Side-chain replacements in an antibody Fv against a Bacillaceae PadR-like transcriptional regulator

The Fv covers a helical face and an adjoining stretch of strands and loop on its target, a PadR-like family transcriptional regulator from Bacillaceae. All structures are predicted, and every binding outcome is computed from their interfaces rather than measured.

Target: MEKRLSKLKNHMDKTIFKDLDFSERHRSAVFQVIEKEEKKEEDVFRAVLQLLVKEKTGVQLAKLLRARGIKKFDNNEGFLYTTLHRLELKGYLAANWNEKGEKRYQLNRRGKRLLARRERNVIKQGDLKLWLEVTANE

Starting Fv: VH: QVQLQQSDAELVKPGASVKISCKASGYTITYHPIHWAKQKPEQGLEWIGYILSDGAFTKYNEKFKGKATLTADKSSSTAYMQLNSLTSEDSAVYFCKREGFAHWGQGTTLTVSS VL: DIQMTQSPASLSVSVGETVTITCRASENINNQLAWYQQKQGKSPQLLVYAAKNLADGVPSRFSGSGSGTQYSLKINSLQSEDFGSYYCQHYQTSAETFGGGTRLEIK

Predicted starting complex, target first:
Amino acid sequence: MEKRLSKLKNHMDKTIFKDLDFSERHRSAVFQVIEKEEKKEEDVFRAVLQLLVKEKTGVQLAKLLRARGIKKFDNNEGFLYTTLHRLELKGYLAANWNEKGEKRYQLNRRGKRLLARRERNVIKQGDLKLWLEVTANE
Amino acid sequence: QVQLQQSDAELVKPGASVKISCKASGYTITYHPIHWAKQKPEQGLEWIGYILSDGAFTKYNEKFKGKATLTADKSSSTAYMQLNSLTSEDSAVYFCKREGFAHWGQGTTLTVSS
Amino acid sequence: DIQMTQSPASLSVSVGETVTITCRASENINNQLAWYQQKQGKSPQLLVYAAKNLADGVPSRFSGSGSGTQYSLKINSLQSEDFGSYYCQHYQTSAETFGGGTRLEIK
């Protein structure tokens, strides 16, 4: 009885180990791709928030994002304005107009708290979800 | 310098559809939402909705969902409002305007008559 | 959406009188308020932006005031050209709703 159990246990360990080894490598490769994409999105998210600490037009913001090497909005100016509009609708930006009717965006109090979390790398449920929602379908 | 030029007045029968245009010049249409408003004779202004860019984002007053459809064509710098299933209650002047306060179209009169 | 309540709905007044039109917002609009004058058959014309700033070419007898949820347009020493309709509009949110309007008629 003990000999048969030992043999069965050894077979199970080999099978489980090989299956786990394939799963771990596949899972590790998938996690690395996901982690790289999330880091890219986080860098863009933080840059947009940082640049909106002071009031800016969408044109000014686009120029400054390009100067930082961010290409997410290149050749798609509408995508940036849609993203800004969605952030405003969700309550993270304030908007002001000058005498010529030119719209300027700035972080409000809630937006400033969001930026503070991103700069400290504080993980809060929903922050990345917010960014993915405001940049979705673009 | 910023100008919003609307299409001409329309006379249509009940049950028909109409498409009103608003051509923007003097700025890049994708930078600012175009809003639409309705004004019945001797009555107030009523906000219909807006469109941003080439239709990437729209928002409607709940009262106008199903009645109005907003579209835009970036290449021609033109926004459009289609009104469906017209009745005499849709007879009004319709304005386009840029977001904020500064720029209005001249208005398009719609008359729905049997 | 933010609702704008404008009063009075109409006024019958004489040239030289002073008029005050009020607008109440259902929530704080942070002075993101415009006043328009509309002549019959014309598009609205901007009088005041940011609650208090006169648009270019608007006579100084017009003034805007208020903050938060309560705003006013005052017209001192009415002139014959001031008769028409007046509207407030907020631009605090993307749903830029209007007040119900005030028709200003000659007595």

HC and LC mark the Fv's heavy and light chains, numbered sequentially rather than by an antibody scheme; residues without a chain label belong to the target. Each design is made from, and compared with, the template, meaning the best design so far.

1. HC Y31→H replaces a CDR-H1 tyrosine that lies against E77 and Y81 and hydrogen-bonds to E77. Should the binder carry it, predicted affinity rises, and this design becomes the template. Histidine keeps both neighbours but bonds to Y81 instead, which suggests that the smaller ring places its polar group more favorably.

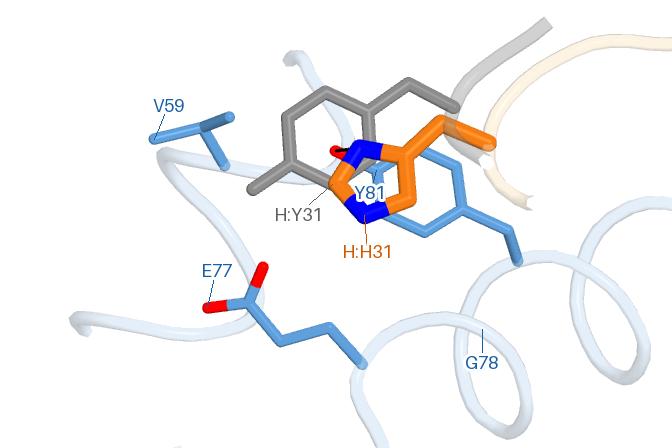
HC Y31→H beside E77 and Y81, with the old side chain gray, the new one orange and target residues blue. Dashes in these pictures mark polar contacts in a single prediction; the text counts only contacts that most of the models share.

2. HC E99→R reverses the charge of a CDR-H3 glutamate that forms a salt bridge with K103. The result is far poorer predicted binding, and the template stands. The complex cannot be modelled reliably, plausibly because arginine turns attraction to the lysine into repulsion.

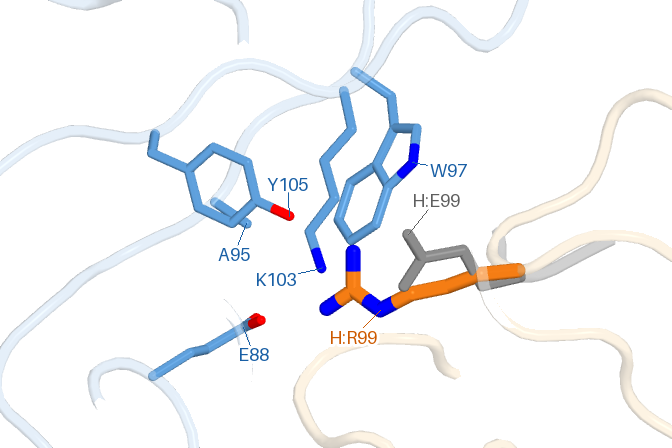
HC E99→R laid onto the template's pose, with E88, W97 and K103.

3. LC S94→D alters a CDR-L3 serine that only grazes L89. It is expected to strengthen the complex and is carried forward. Aspartate rests more fully against L89; the added contact may help, though it does not explain why a charged group suits this spot.

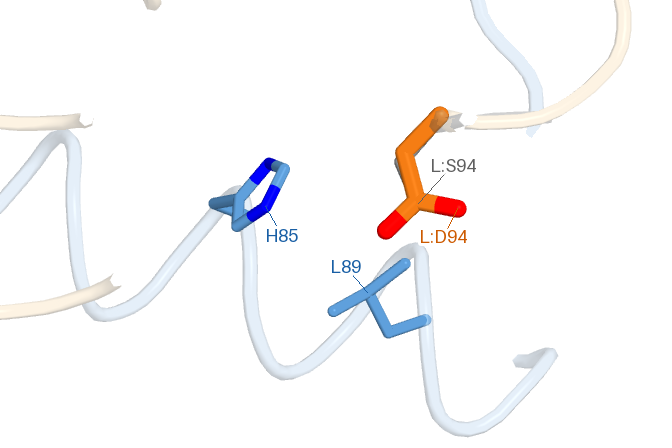
LC S94→D with H85 and L89.

4. HC F57→P removes a CDR-H2 ring that covers H85 and L89. For this variant, modelled binding deteriorates, so phenylalanine stays. Proline reaches H85, R86 and L89, but HC S53 loses its hydrogen bond to T82. Proline's constrained backbone may distort the loop enough to outweigh the extra neighbour.

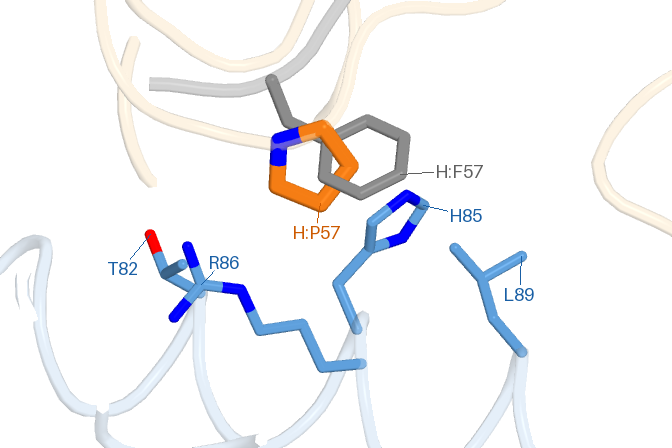
HC F57→P with T82, H85, R86 and L89.

5. LC Y49→D changes a framework tyrosine that leans on the target's E99. Applied to the template, it strongly disfavors predicted binding and is dropped. No dependable binding geometry emerges. Aspartate probably both forfeits the ring's packing and sets one carboxylate against another.

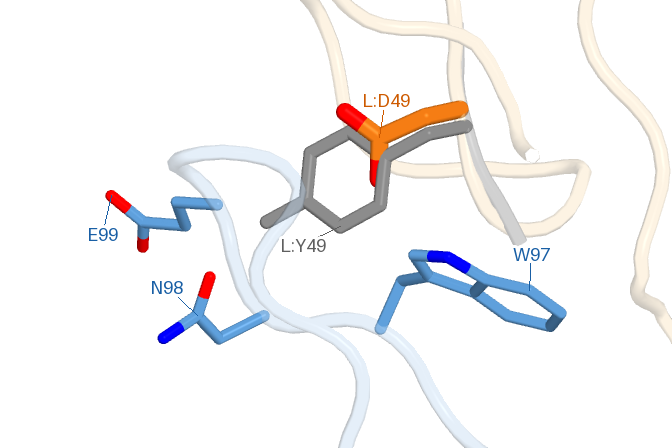
LC Y49→D with the target's W97, N98 and E99.

6. HC F101→A truncates a CDR-H3 phenylalanine in contact with W97 and G101. Should the binder carry it, computed affinity falls sharply, and the template is kept. The Fv's placement becomes uncertain, presumably because a methyl group cannot fill the space beside the tryptophan.

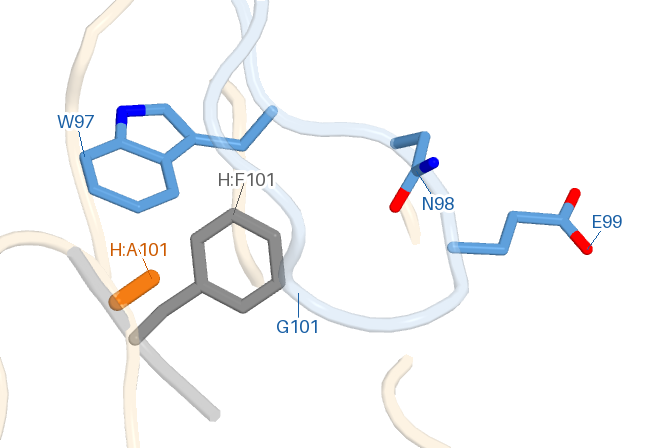
HC F101→A with W97 and G101.

7. HC H31→I exchanges the histidine that touches and hydrogen-bonds to Y81. The prediction is much poorer binding, so histidine remains. Isoleucine still meets Y81 but has no polar group to bond with it, and its branched shape may fit less well than a flat ring.

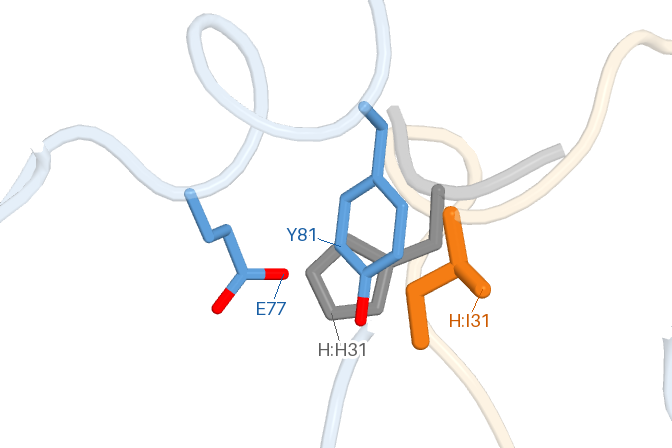
HC H31→I with E77 and Y81.

8. HC H31→S puts a small hydroxyl side chain in place of the same partner of Y81. It is expected to weaken the complex and is not retained. Serine touches Y81 without bonding, perhaps being too short, and the bond from HC S53 to T82 disappears. New contacts from HC T30 to G78 and from HC H32 to the K103 backbone apparently do not compensate.

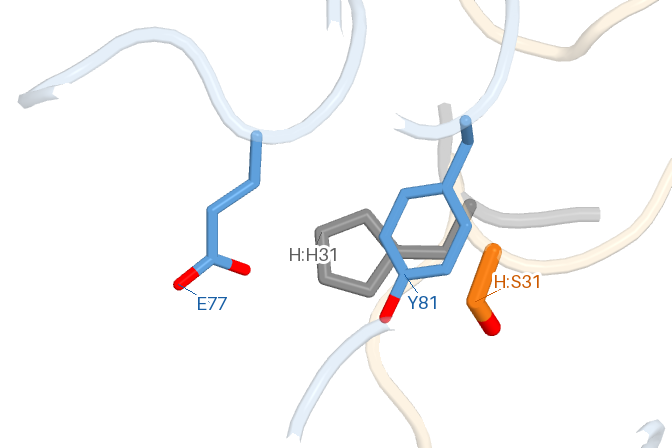
HC H31→S with E77 and Y81.

9. HC F57→I + HC E99→K replaces both the ring over H85 and L89 and the glutamate that touches W97 and pairs with K103. For this variant, predicted binding deteriorates greatly, and neither replacement is kept. No trustworthy arrangement of the complex results. Repulsion from K103 would agree with design 2, but the isoleucine's share cannot be separated.

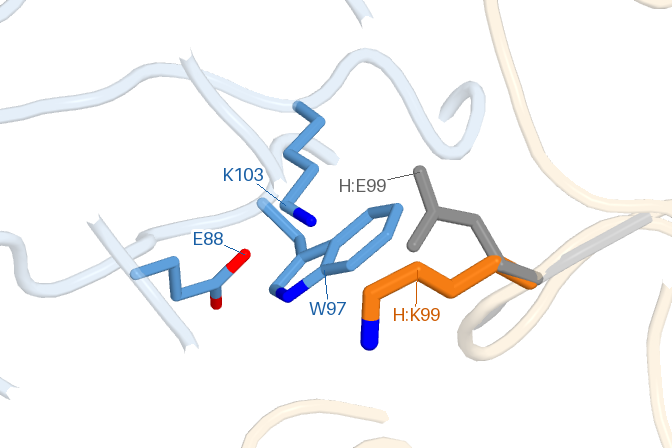
HC E99→K laid onto the template's pose, with E88, W97 and K103.

10. LC Y49→N + LC Y91→L replaces the framework tyrosine on the target's E99 and a CDR-L3 tyrosine on W97. Applied to the template, the pair disfavors modelled binding and is set aside. Leucine still contacts W97, whereas asparagine only brushes its neighbours. LC Q32 gains a hydrogen bond to N96, but HC H31, HC R98 and HC H103 lose theirs. The smaller side chains may let the whole Fv shift, though neither can be blamed alone.

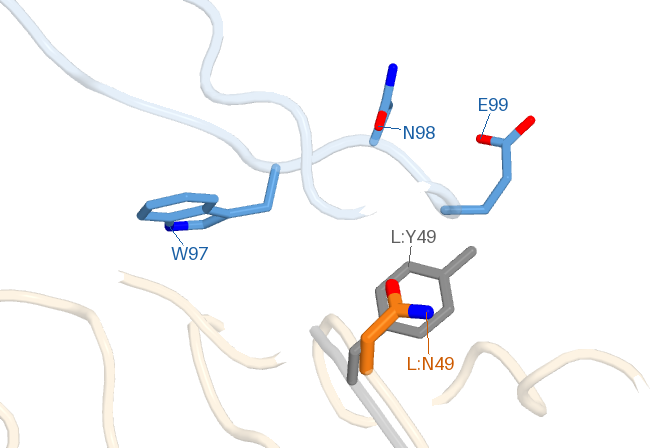
LC Y49→N with the target's W97, N98 and E99.

11. HC E99→D + HC A102→K shortens the acid that meets W97 and K103 and lengthens a CDR-H3 alanine that skims the target's E99–G101 loop. Should the binder carry both, predicted affinity rises, and this design becomes the template. Aspartate preserves the salt bridge and the W97 contact, while lysine lies along K100 and G101 and hydrogen-bonds to the backbone of the target's E99. HC F57 gains contact with R86, and HC F101 leaves G101. A fuller grip on the loop may contribute, but neither replacement is tested alone.

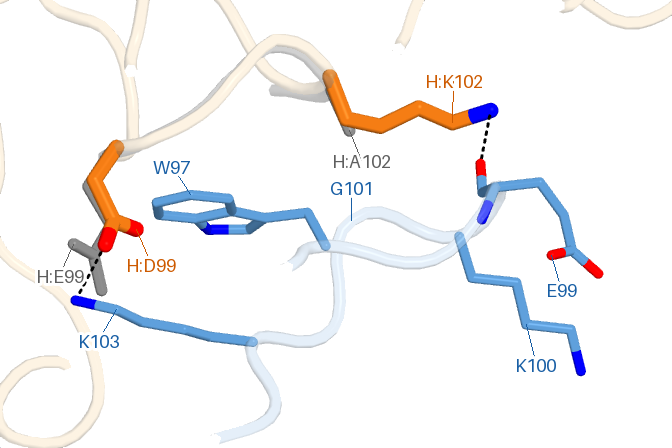
HC E99→D + HC A102→K with the target's W97, E99, K100, G101 and K103.

12. HC H31→Y restores the starting residue in place of the histidine bonded to Y81. The outcome is poorer predicted binding, and histidine is retained. Tyrosine contacts V59, E77 and Y81 and bonds to E77, while LC D56 comes near the like-charged E99 of the target. Together with design 1, this suggests that ring placement matters more here than breadth of contact.

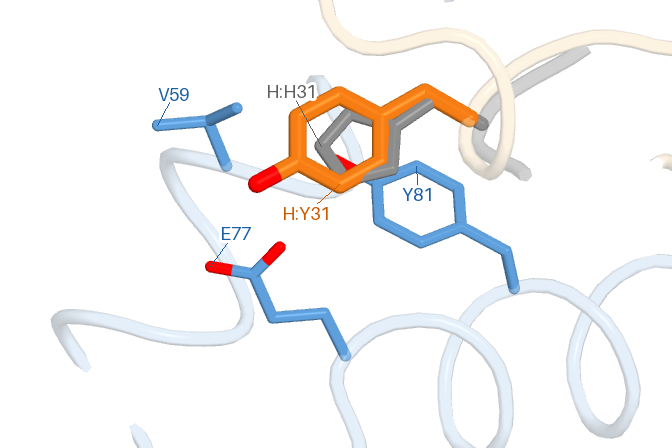
HC H31→Y with V59, E77 and Y81.

13. HC Y50→M replaces a CDR-H2 tyrosine that sits against H85 and hydrogen-bonds to it. It is expected to weaken the complex severely and is discarded. Methionine scarcely reaches H85, and HC F57 loses R86. A flexible thioether probably substitutes for neither the ring nor its hydroxyl.

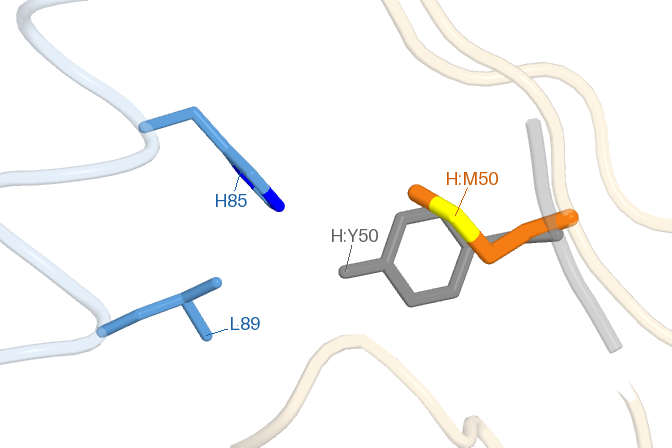
HC Y50→M with H85 and L89.

14. LC Q32→I changes a CDR-L1 glutamine that hydrogen-bonds to N96 and the A95 backbone. For this variant, computed binding deteriorates steeply, so glutamine stays. The binding mode is left unresolved, likely because a hydrocarbon side chain cannot satisfy the strand's polar groups.

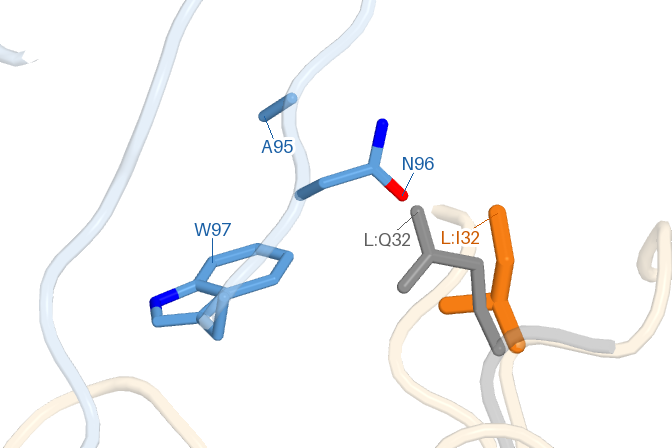
LC Q32→I laid onto the template's pose, with A95, N96 and W97.

15. HC F101→N substitutes a small amide for the ring against W97. Applied to the template, it heavily disfavors predicted binding and is not adopted. As with alanine, no reliable complex is obtained, which points to a need for a large nonpolar surface beside the tryptophan.

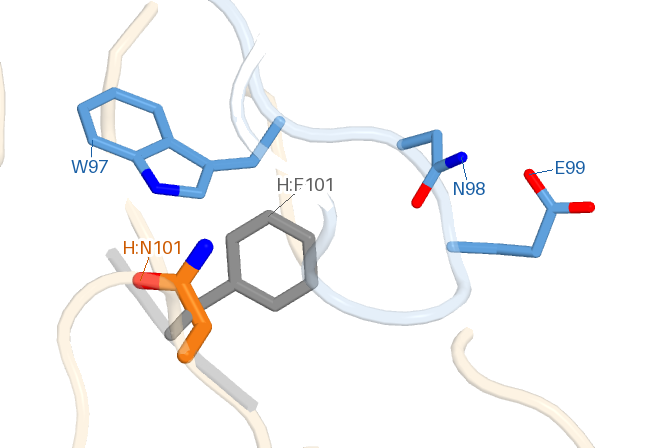
HC F101→N laid onto the template's pose, with the target's W97, N98 and E99.

16. HC R98→K exchanges a CDR-H3 arginine that hydrogen-bonds to the G101 backbone. Should the binder carry it, predicted affinity holds roughly steady, and the template is unchanged. Lysine makes the same bond, so either basic donor seems adequate. HC H32 now touches Y81, LC D56 approaches the target's E99, and HC H31 loses its bond to Y81, suggesting that this bond is not the whole explanation for histidine's advantage.

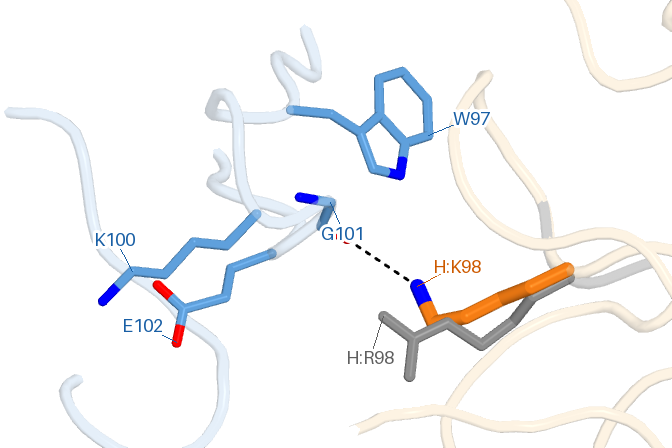
HC R98→K with W97, K100, G101 and E102.

Design 11 is the best overall. It carries HC Y31→H + HC E99→D + HC A102→K + LC S94→D, has a confidently modelled interface, and is predicted to bind far better than the starting Fv.

Final Fv: VH: QVQLQQSDAELVKPGASVKISCKASGYTITHHPIHWAKQKPEQGLEWIGYILSDGAFTKYNEKFKGKATLTADKSSSTAYMQLNSLTSEDSAVYFCKRDGFKHWGQGTTLTVSS VL: DIQMTQSPASLSVSVGETVTITCRASENINNQLAWYQQKQGKSPQLLVYAAKNLADGVPSRFSGSGSGTQYSLKINSLQSEDFGSYYCQHYQTDAETFGGGTRLEIK

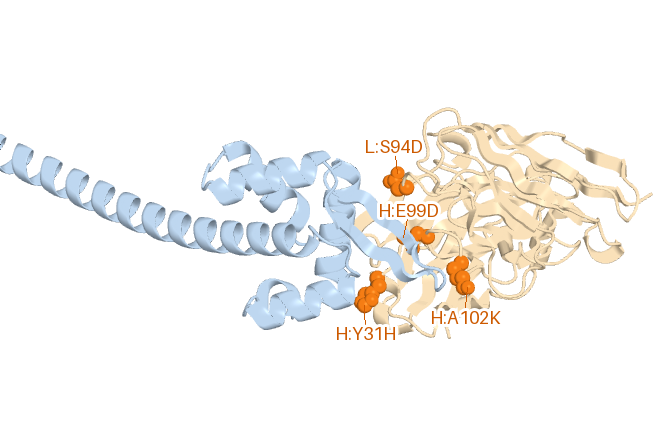
The whole final complex, with the target pale blue, the binder pale orange and side chains that differ from the start as orange spheres.

On the strands and loop, the predictions favor an acid at HC 99 to pair with K103, a large nonpolar ring at HC 101 against W97, and a hydrogen-bonding amide at LC 32 for A95 and N96. Arginine or lysine serves at HC 98. Aspartate at HC 99 and lysine at HC 102 are favored as a pair, as is keeping the tyrosines at LC 49 and LC 91.

On the helical face, they favor histidine at HC 31 beside Y81, tyrosine at HC 50 on H85, phenylalanine at HC 57 across H85, R86 and L89, and aspartate at LC 94 against L89. They argue against a positive charge at HC 99, an acid at LC 49, proline at HC 57, small side chains at HC 101, and nonpolar replacements for the hydrogen-bonding residues at HC 31, HC 50 and LC 32.